# Nanobody changes against a bacterial cytoplasmic protein

The target is a bacterial cytoplasmic protein: MSRTLREQLAVQVVIKEIQEAYRQRKLIKTGDCIDDMLRDSLFEADVEKVILNATSIEKVMPATSSRASSPKNTHYVIPGESTKCIKIFCKVCSNYHPETGEFMMWRLTSFCISK

The starting nanobody, numbered sequentially: EVQLVESGGGLVQPGGSLRLSCAASGFSLSSSLSIGWVRRAPGKGEELVARINVSIGLTSYADSVKGRFTISADISKNTAYLQMNSLRVEDTAVYYCARLNLPPPFGGPYFDYWGQGTLVTVSS

Computed backbone of the complex, before any changes:
């Protein structure tokens, strides 16, 4: 019971962290994210809506790419809809320095229409 | 050994100010995703009051304290602070400093280390 409440608080911290990174222009789009958006005709207003309206995290996954800079790097899937109410797959990654373990940045790694 | 030690609590009148400190040891504040202040009032659940990502300076606040409380950190002292202004009786609580971390794969985010708590009493 108390662990569940503390888990909810921790999730809210992650959501507010991502939202504040977006507001301060510290949520950096990857090349793959930009390619997704071009392919699906998604724009900055769609990103803003999904990120700033976020209230939950659908899935949390370790980064498994061979290009991951640190084993601490973590992907967060955020449920949301475009400005035209189309379901969006939105994935954000926390990146850490591999040697020092210091937090480095937030990246928006996927932003596309859900299949 | 990881430790978080709070200080600065006390008795204050409504409208007054207090500054809480959270001294961290055993890790750098910049290596955590977030350091947060959580408060527990008598007979109530826990509320996240404020948090900071020290590495890139991102902060956020509960609506109940926004505009009155300010979270900050001094990396050289490995210490986080909560400046509490315009205090109200409703702010009376034990205030805990807590570190947010991420568990190994398949776990969600959680607070893995907590301080002992410092009591703030706002009373006329």
């Amino acid at each position: 019971m108390s662990r569940t409440l503390r888990e909810q608080l921790a999730v809210q911290v992650v959501i507010k962290e991502i939202q504040e990174a977006y507001r301060q222009r510290k949520l950096i789009k990857t090349g793959d994210c930009i390619d997704d958006m071009l392919r699906d005709s998604l724009f900055e207003a769609d990103v803003e809506k999904v990120i700033l309206n976020a209230t939950s995290i659908e899935k949390v996954m370790p980064a498994t790419s061979s290009r991951a800079s640190s084993p601490k790097n973590t992907h967060y899937v955020i449920p949301g809809e475009s400005t035209k109410c189309i379901k969006i797959f939105c994935k954000v990654c926390s990146n850490y320095h591999p040697e020092t373990g210091e937090f480095m940045m937030w990246r928006l790694t996927s932003f596309c229409i859900s299949k | 050994e990881v430790q978080l030690v709070e200080s600065g609590g006390g008795l204050v009148q409504p409208g007054g100010s207090l500054r809480l400190s959270c001294a961290a040891s055993g890790f750098s504040l910049s290596s955590s995703l977030s350091i947060g202040w959580v408060r527990r009032a008598p007979g109530k659940g826990e509320e996240l009051v404020a948090r900071i990502n020290v590495s890139i300076g991102l902060t956020s606040y509960a609506d109940s304290v926004k505009g009155r409380f300010t979270i900050s950190a001094d990396i050289s002292k490995n210490t986080a602070y909560l400046q509490m202004n315009s205090l109200r009786v409703e702010d009376t609580a034990v205030y805990y400093c807590a570190r947010l971390n991420l568990p190994p794969p398949f776990g969600g985010p959680y607070f893995d280390y907590w301080g002992q708590g410092t009591l703030v009493t706002v009373s006329s």

All structures and binding effects here are computed, not measured.

## p.Ser31Asn, p.Leu33Ile, p.Pro109Asp

Which direction does predicted binding move with these changes? Sharply downward, so the starting nanobody remains the incumbent, the best design so far.

Originally, binder Ser31 makes a backbone hydrogen bond with target Lys72, Leu33 rests against target Phe103 and Trp106, and Pro109 against target Ala10, Val11 and Val14. The variant cannot be placed reliably. Aspartate probably suits that last, nonpolar patch poorly, though its effect is not isolated.

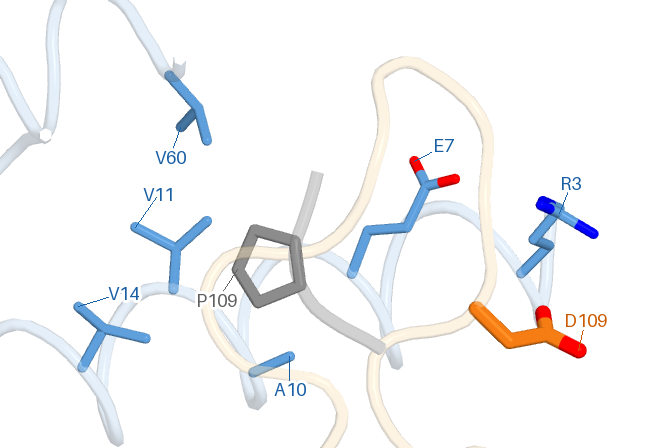
The p.Pro109Asp change overlaid on the earlier pose, with the old side chain gray, the new orange, and target residues including Ala10, Val11 and Val14 blue. Here and below, any dashes link polar atoms that lie close in one sampled model; the text follows the consensus of the predictions, so the two can differ.

## p.Ile56Leu, p.Pro109Asp

Will the target be bound less tightly after these changes? Yes, far less tightly in the prediction, and the incumbent stays.

Binder Ile56 touches target Phe103 and has a backbone hydrogen bond with target Lys26; the variant has no dependable pose. Leucine is a conservative replacement, so suspicion again falls on the charge at binder position 109.

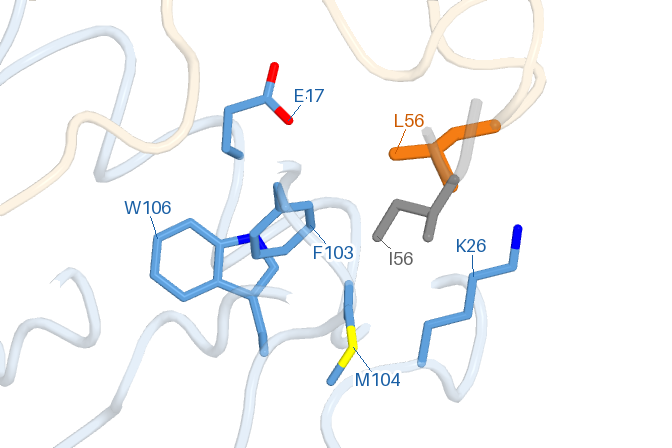
The p.Ile56Leu change near target Lys26, Phe103 and Trp106.

## p.Ser31Leu, p.Ser55Asp, p.Leu100Lys

Is this variant worth pursuing for binding? No, it is predicted to bind far worse.

In the incumbent, Ser31 bonds with target Lys72, Ser55 hydrogen-bonds to the backbone of target Phe103, and Leu100 covers target Ala10 and Val13. No convincing complex emerges afterward. Burying lysine on a nonpolar helix face, or aspartate beside backbone, could each be costly.

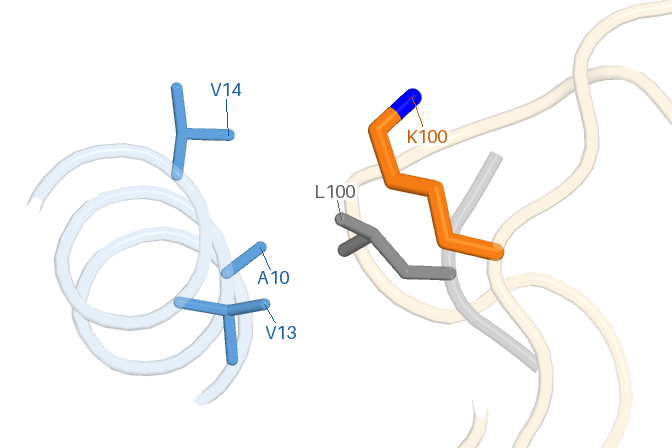
The p.Leu100Lys change on the earlier pose, beside target Ala10, Val13 and Val14.

## p.Asn53Val, p.Ile56Phe

Is this pair expected to be affinity-enhancing or affinity-reducing? It is expected to be strongly reducing, and is dropped.

Binder Asn53 hydrogen-bonds to target Glu17, which valine's side chain cannot do. Phenylalanine may also crowd the spot where binder Ile56 meets target Phe103, but the new pose is too uncertain to tell.

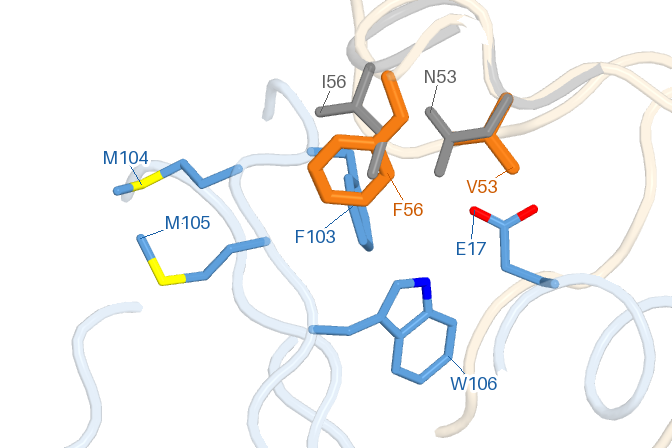
The p.Ile56Phe and p.Asn53Val changes on the earlier pose, near target Glu17, Phe103 and Trp106.

## p.Arg51Phe, p.Ile56Arg

Would ordering this design give me a better binder than I have now? No, a worse one by prediction.

Binder Phe51 keeps arginine's contact with target Val13 but loses its salt bridge to target Glu17. Binder Arg56 now pairs with that glutamate, leaving target Lys26 and Phe103. The pose shifts, and binder Ser30 and Ser31 lose their backbone bonds, suggesting that the charge cannot simply be relocated.

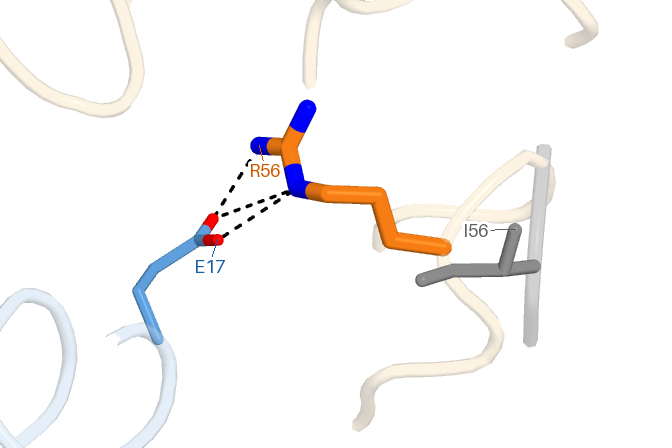
The p.Ile56Arg change and target Glu17, with the old binder laid onto the new pose.

## p.Ser28Thr, p.Leu58Phe, p.Gly108Tyr

Is this binder improved by these changes? It appears so: predicted binding improves, and all three enter the incumbent.

Binder positions 28 and 108 previously had no stable contact. Now Thr28 hydrogen-bonds to target Glu102, while Tyr108 lies against target Arg3 and bonds to the backbone of target Ile57 and Glu58. Binder Phe58 keeps leucine's contacts with target Glu17, Glu20, Ala21 and Gln24 and adds Lys26. Together these gains apparently outweigh losses elsewhere, including binder Ile56's backbone bond.

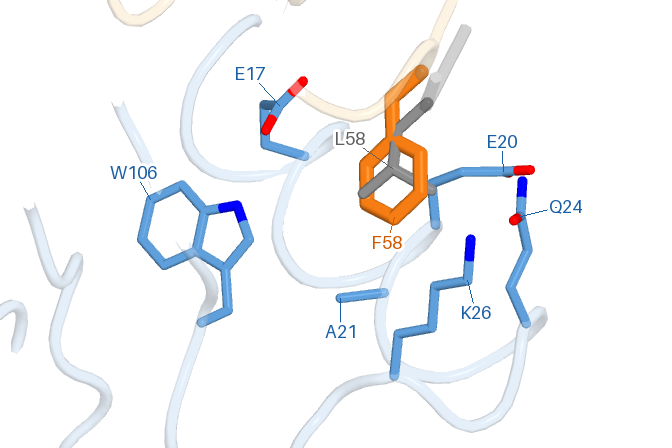
The p.Leu58Phe change among target Glu17, Glu20, Ala21, Gln24 and Lys26.

## p.Arg51Ile, p.Tyr108Glu, p.Pro109Lys

Which direction does computed binding move with this set? Steeply downward, so the incumbent stands.

Binder Ile51 still touches target Val13 but cannot form the salt bridge with target Glu17. Binder Glu108 and Lys109 hold none of their predecessors' contacts. The pose shifts and hydrogen bonds from binder Ser30 and Ser31 disappear, losses that new contacts elsewhere seemingly cannot repay.

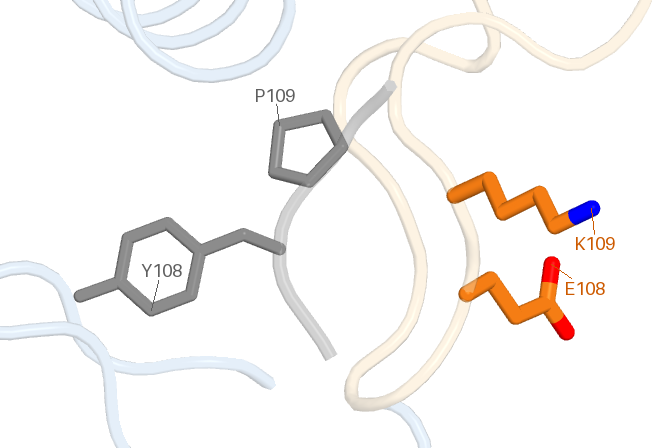
The p.Tyr108Glu and p.Pro109Lys changes, with the old binder laid onto the new pose and no target residue close enough to draw.

## p.Ile56Leu, p.Tyr108Gly

Will the target be bound less tightly after this pair? No, about equally tightly as modelled, and the incumbent is retained.

Binder Leu56 meets target Phe103 as isoleucine does. Binder Gly108 gives up tyrosine's hydrogen bonds and only grazes target Val60. The contacts do not explain the tie; the tyrosine may contribute less than it seems to.

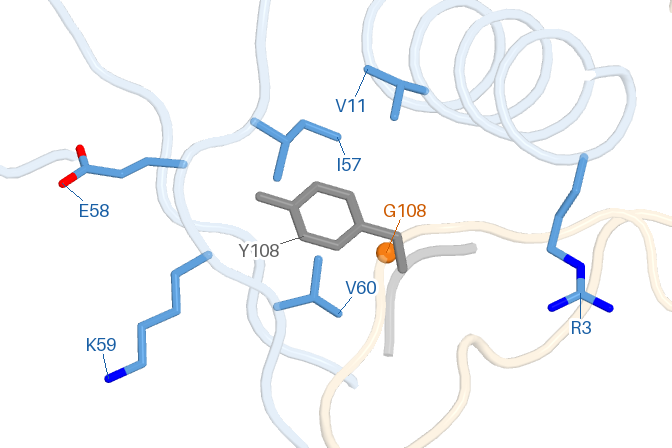
The p.Tyr108Gly change near target Arg3, Ile57, Glu58 and Val60.

## p.Gly107Asp, p.Tyr108Leu

Is this design worth pursuing for binding? No, its predicted binding is far worse.

Binder position 107 just brushes target Val60 either way, and binder Leu108 touches target Ile57 without tyrosine's hydrogen bonds. Since losing those bonds was tolerated with glycine, contacts explain little here. Perhaps the loop needs Gly107's backbone freedom, or accommodates leucine poorly.

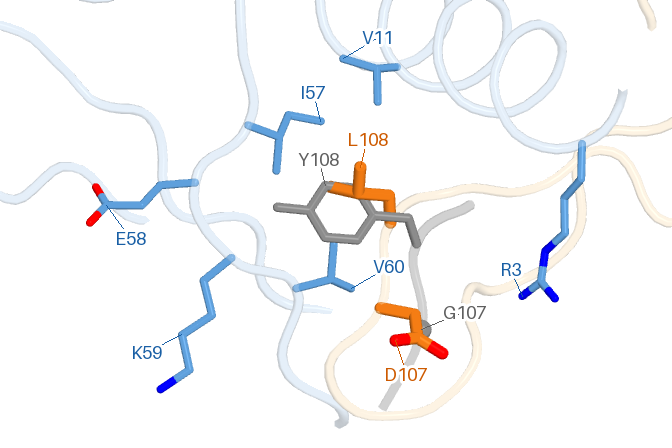
The p.Tyr108Leu and p.Gly107Asp changes near target Ile57 and Val60.

## p.Ser30Lys, p.Asn101Asp

Are these changes expected to enhance or reduce affinity? They are expected to enhance it, and both join the incumbent.

Binder Lys30 replaces serine's hydrogen bond to target Glu102 with a salt bridge and close packing, while keeping the backbone bond to target Phe103. Binder position 101 has no lasting contact before or after. The charge pair is the likelier cause, though neither change is tested alone.

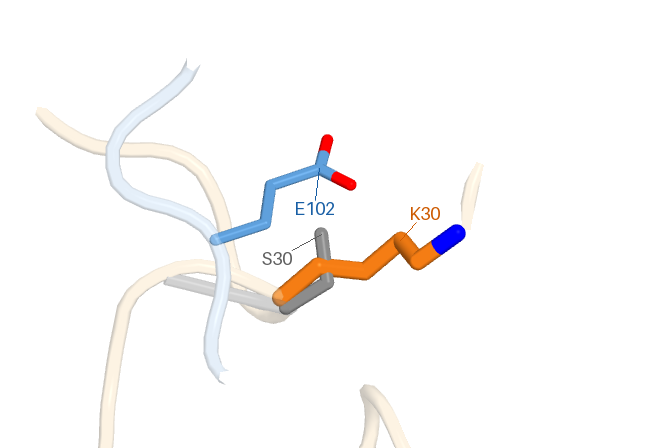
The p.Ser30Lys change beside target Glu102.

## p.Lys30Asn, p.Tyr110Asp

Would ordering this variant give me a better binder than the incumbent? No, it is predicted to be far worse.

No trustworthy pose is found. Asparagine removes the charge that pairs with target Glu102. Binder Tyr110 only skims target Arg3, Glu7 and Ala10, but aspartate there might repel Glu7 or unsettle the binder's loop.

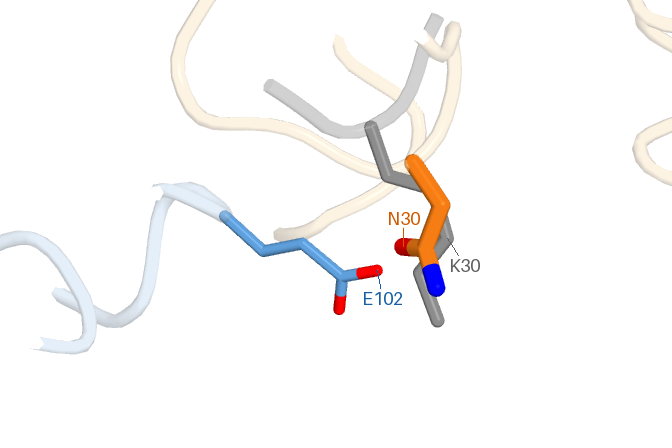
The p.Lys30Asn change on the earlier pose, beside target Glu102.

## p.Phe58Ile, p.Pro109Gly, p.Tyr110Phe

Is the binder improved by this combination? It appears not; modelled binding worsens.

Binder Ile58 reaches only target Glu20 and Ala21, a smaller footprint than phenylalanine's. Binder Gly109 lets go of target Ala10, Val11 and Val14, while Phe110 settles against target Arg3. The salt bridge from binder Glu46 to target Arg6 also goes. Reduced nonpolar packing plausibly contributes to the decline.

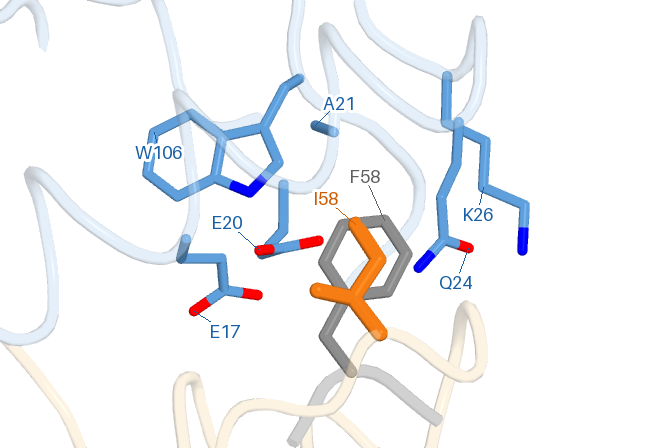
The p.Phe58Ile change near target Glu20, Ala21 and Gln24.

## p.Ser31Leu, p.Leu102Gln, p.Phe111Val

Which way does predicted binding move with these changes? Far downward, and none is kept.

In the incumbent, Ser31 bonds with target Lys72, Leu102 leans on target Lys72 and Tyr96, and Phe111 covers target Leu9 and Ala10. The variant's placement is unresolved. Polar glutamine and smaller valine may weaken both packing sites, and leucine may be too bulky at binder position 31.

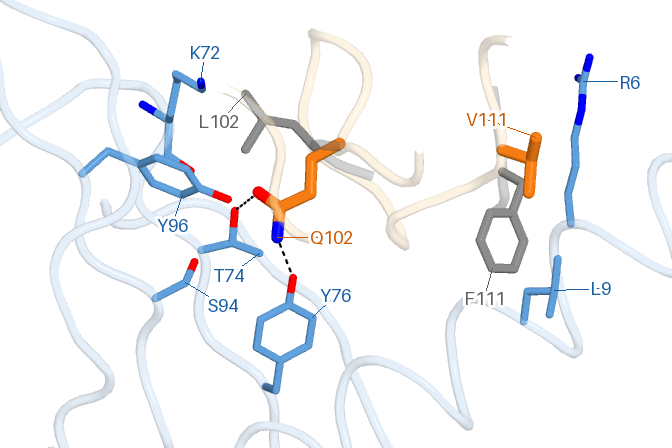
The p.Leu102Gln and p.Phe111Val changes with target Leu9, Lys72 and Tyr96.

## p.Leu102Val, p.Pro105Gly

Will the target be held less tightly after these changes? No, predicted binding is about equal, and the incumbent stays.

Binder Val102 leaves target Lys72 and Tyr96 and only brushes Thr74 and Tyr76. Binder Gly105 loses a marginal contact with target Pro62. A new salt bridge from binder Asp101 to target Lys72 may help offset the lost packing.

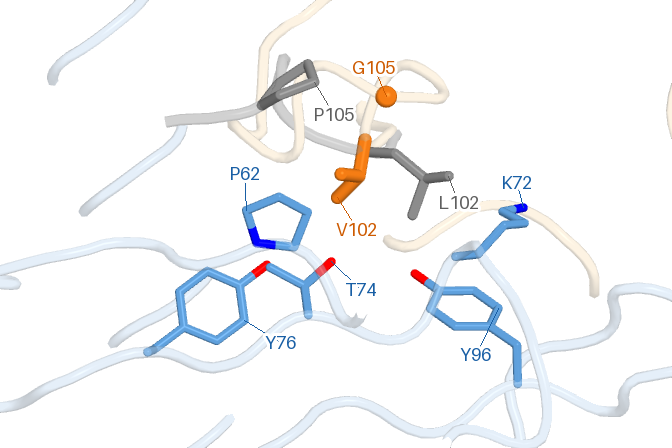
The p.Leu102Val and p.Pro105Gly changes with target Pro62, Lys72 and Tyr96.

## p.Leu33Ser, p.Asn53His, p.Leu102Glu

Is this variant worth pursuing for binding? No, it binds far worse in the prediction.

It yields no reliable complex. Serine probably cannot replace binder Leu33 against target Phe103 and Trp106, histidine may disrupt the hydrogen bond to target Glu17, and glutamate puts charge where binder Leu102 meets target Tyr96. Their shares cannot be separated.

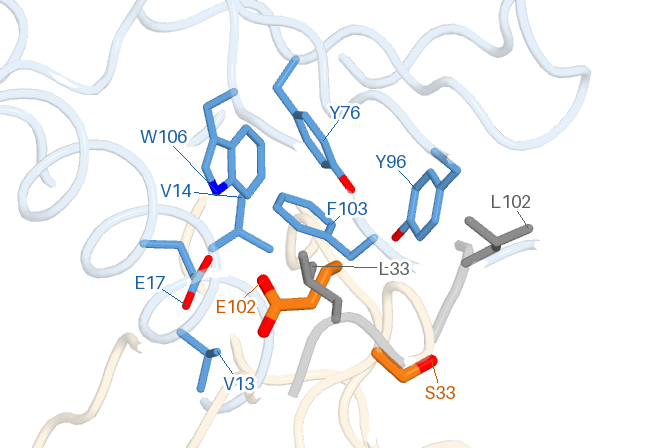
The p.Leu102Glu and p.Leu33Ser changes on the earlier pose, with target Tyr96, Phe103 and Trp106.

## p.Asn53Lys, p.Phe58His

Is this pair expected to be affinity-enhancing or affinity-reducing? A large reduction is expected, so it is discarded.

Lysine looks complementary to target Glu17, binder Asn53's partner, yet the design has no credible pose. Lysine may be too long for a site already served by binder Arg51, and histidine offers the target helix less nonpolar surface than binder Phe58.

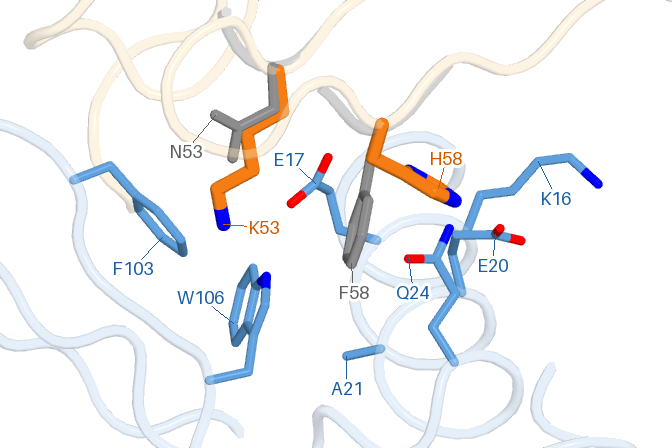
The p.Phe58His and p.Asn53Lys changes on the earlier pose, near target Glu17, Glu20 and Ala21.

## p.Leu33Ala, p.Leu102Glu

Would ordering this design give me a better binder? No, a far worse one is predicted.

Its position on the target is uncertain. Alanine likely falls short of target Phe103 and Trp106, which binder Leu33 reaches. Glutamate may be a poor substitute for binder Leu102 against target Tyr96, even with target Lys72 nearby.

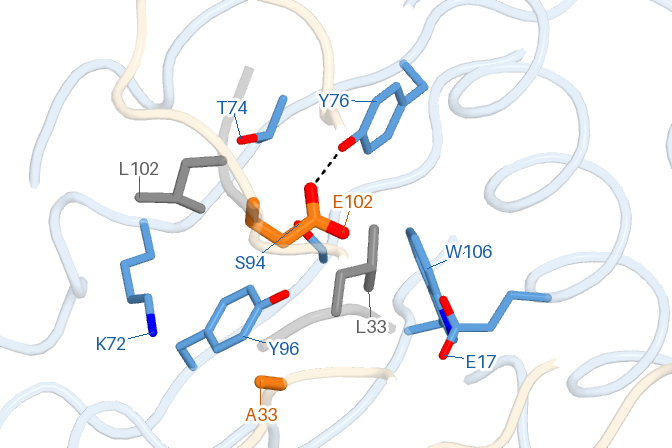
The p.Leu102Glu and p.Leu33Ala changes with target Lys72, Tyr96 and Trp106.

## p.Ile56Leu, p.Phe58Leu, p.Tyr108Gly

Is this binder improved by these changes? It appears not; predicted binding hardly moves, and the incumbent remains.

Binder Leu58 loses target Glu17 and Lys26, and Gly108 gives up tyrosine's current contacts with target Glu7 and Ile57. Binder Leu56 keeps target Phe103 and gains a backbone bond with Lys26. That bond and added packing on target Val13, Val14 and Lys16 may compensate.

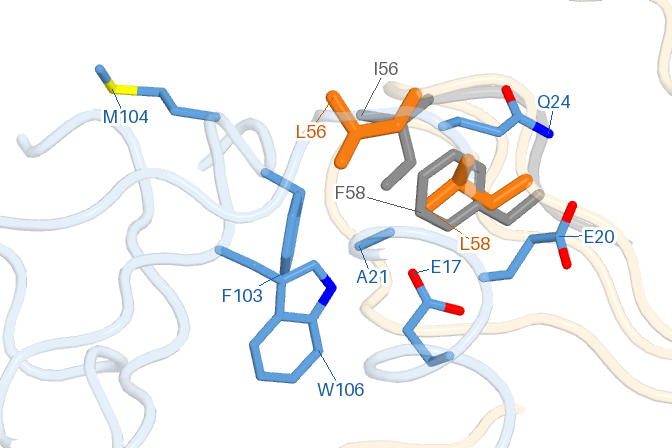
The p.Phe58Leu and p.Ile56Leu changes near target Glu20, Gln24 and Phe103.

## p.Ser55Gly, p.Phe106Arg, p.Tyr108Trp

Which direction does modelled binding move with this set? Downward, so the incumbent holds.

Binder Gly55 loses serine's hydrogen bond to target Phe103, and Arg106 abandons phenylalanine's contact with target Pro62. Binder Trp108 rests on target Ile57 and Val60 without tyrosine's backbone bond. Neighboring binder Leu102 and Pro103 also lose contacts, suggesting a less well seated loop.

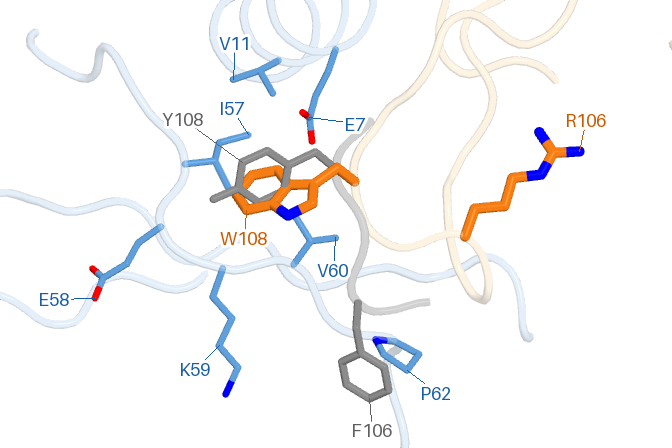
The p.Tyr108Trp and p.Phe106Arg changes near target Ile57, Val60 and Pro62.

## What this target wants

The best design carries p.Ser28Thr, p.Ser30Lys, p.Leu58Phe, p.Asn101Asp and p.Gly108Tyr. It has a confidently modelled interface and is predicted to bind far better than the start.

Its sequence: EVQLVESGGGLVQPGGSLRLSCAASGFTLKSSLSIGWVRRAPGKGEELVARINVSIGFTSYADSVKGRFTISADISKNTAYLQMNSLRVEDTAVYYCARLDLPPPFGYPYFDYWGQGTLVTVSS

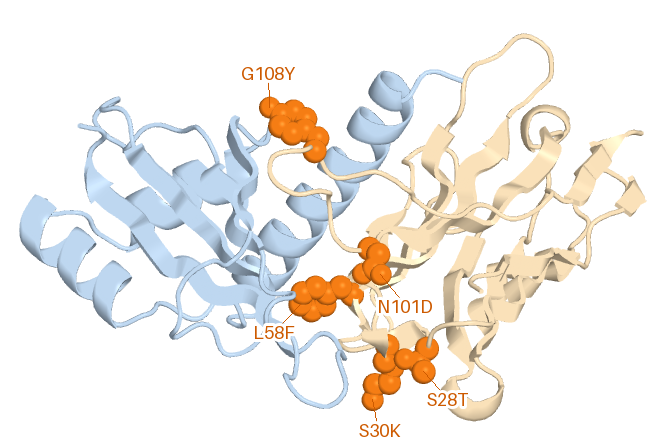
The final complex, with the target pale blue, the binder pale orange and side chains that differ from the start as orange spheres.

The predictions favor well-placed partners for the target's acids: binder Lys30 for target Glu102, and binder Arg51 and Asn53 for target Glu17. They also favor keeping the small, hydrogen-bonding binder residues Ser31 and Ser55.

Around these, they favor nonpolar side chains: binder Leu33 against target Phe103 and Trp106, and binder Leu100, Pro109 and Phe111 along the target helix from Leu9 to Val14. In the combinations tried, the binder tolerates isoleucine or leucine at 56, phenylalanine or leucine at 58, leucine or valine at 102, and tyrosine or glycine at 108.

The predictions disfavor charge at binder positions 100, 102 and 109, shrinking Leu33, and replacing Arg51 or Asn53. Because every design combines changes, each of these preferences remains an inference.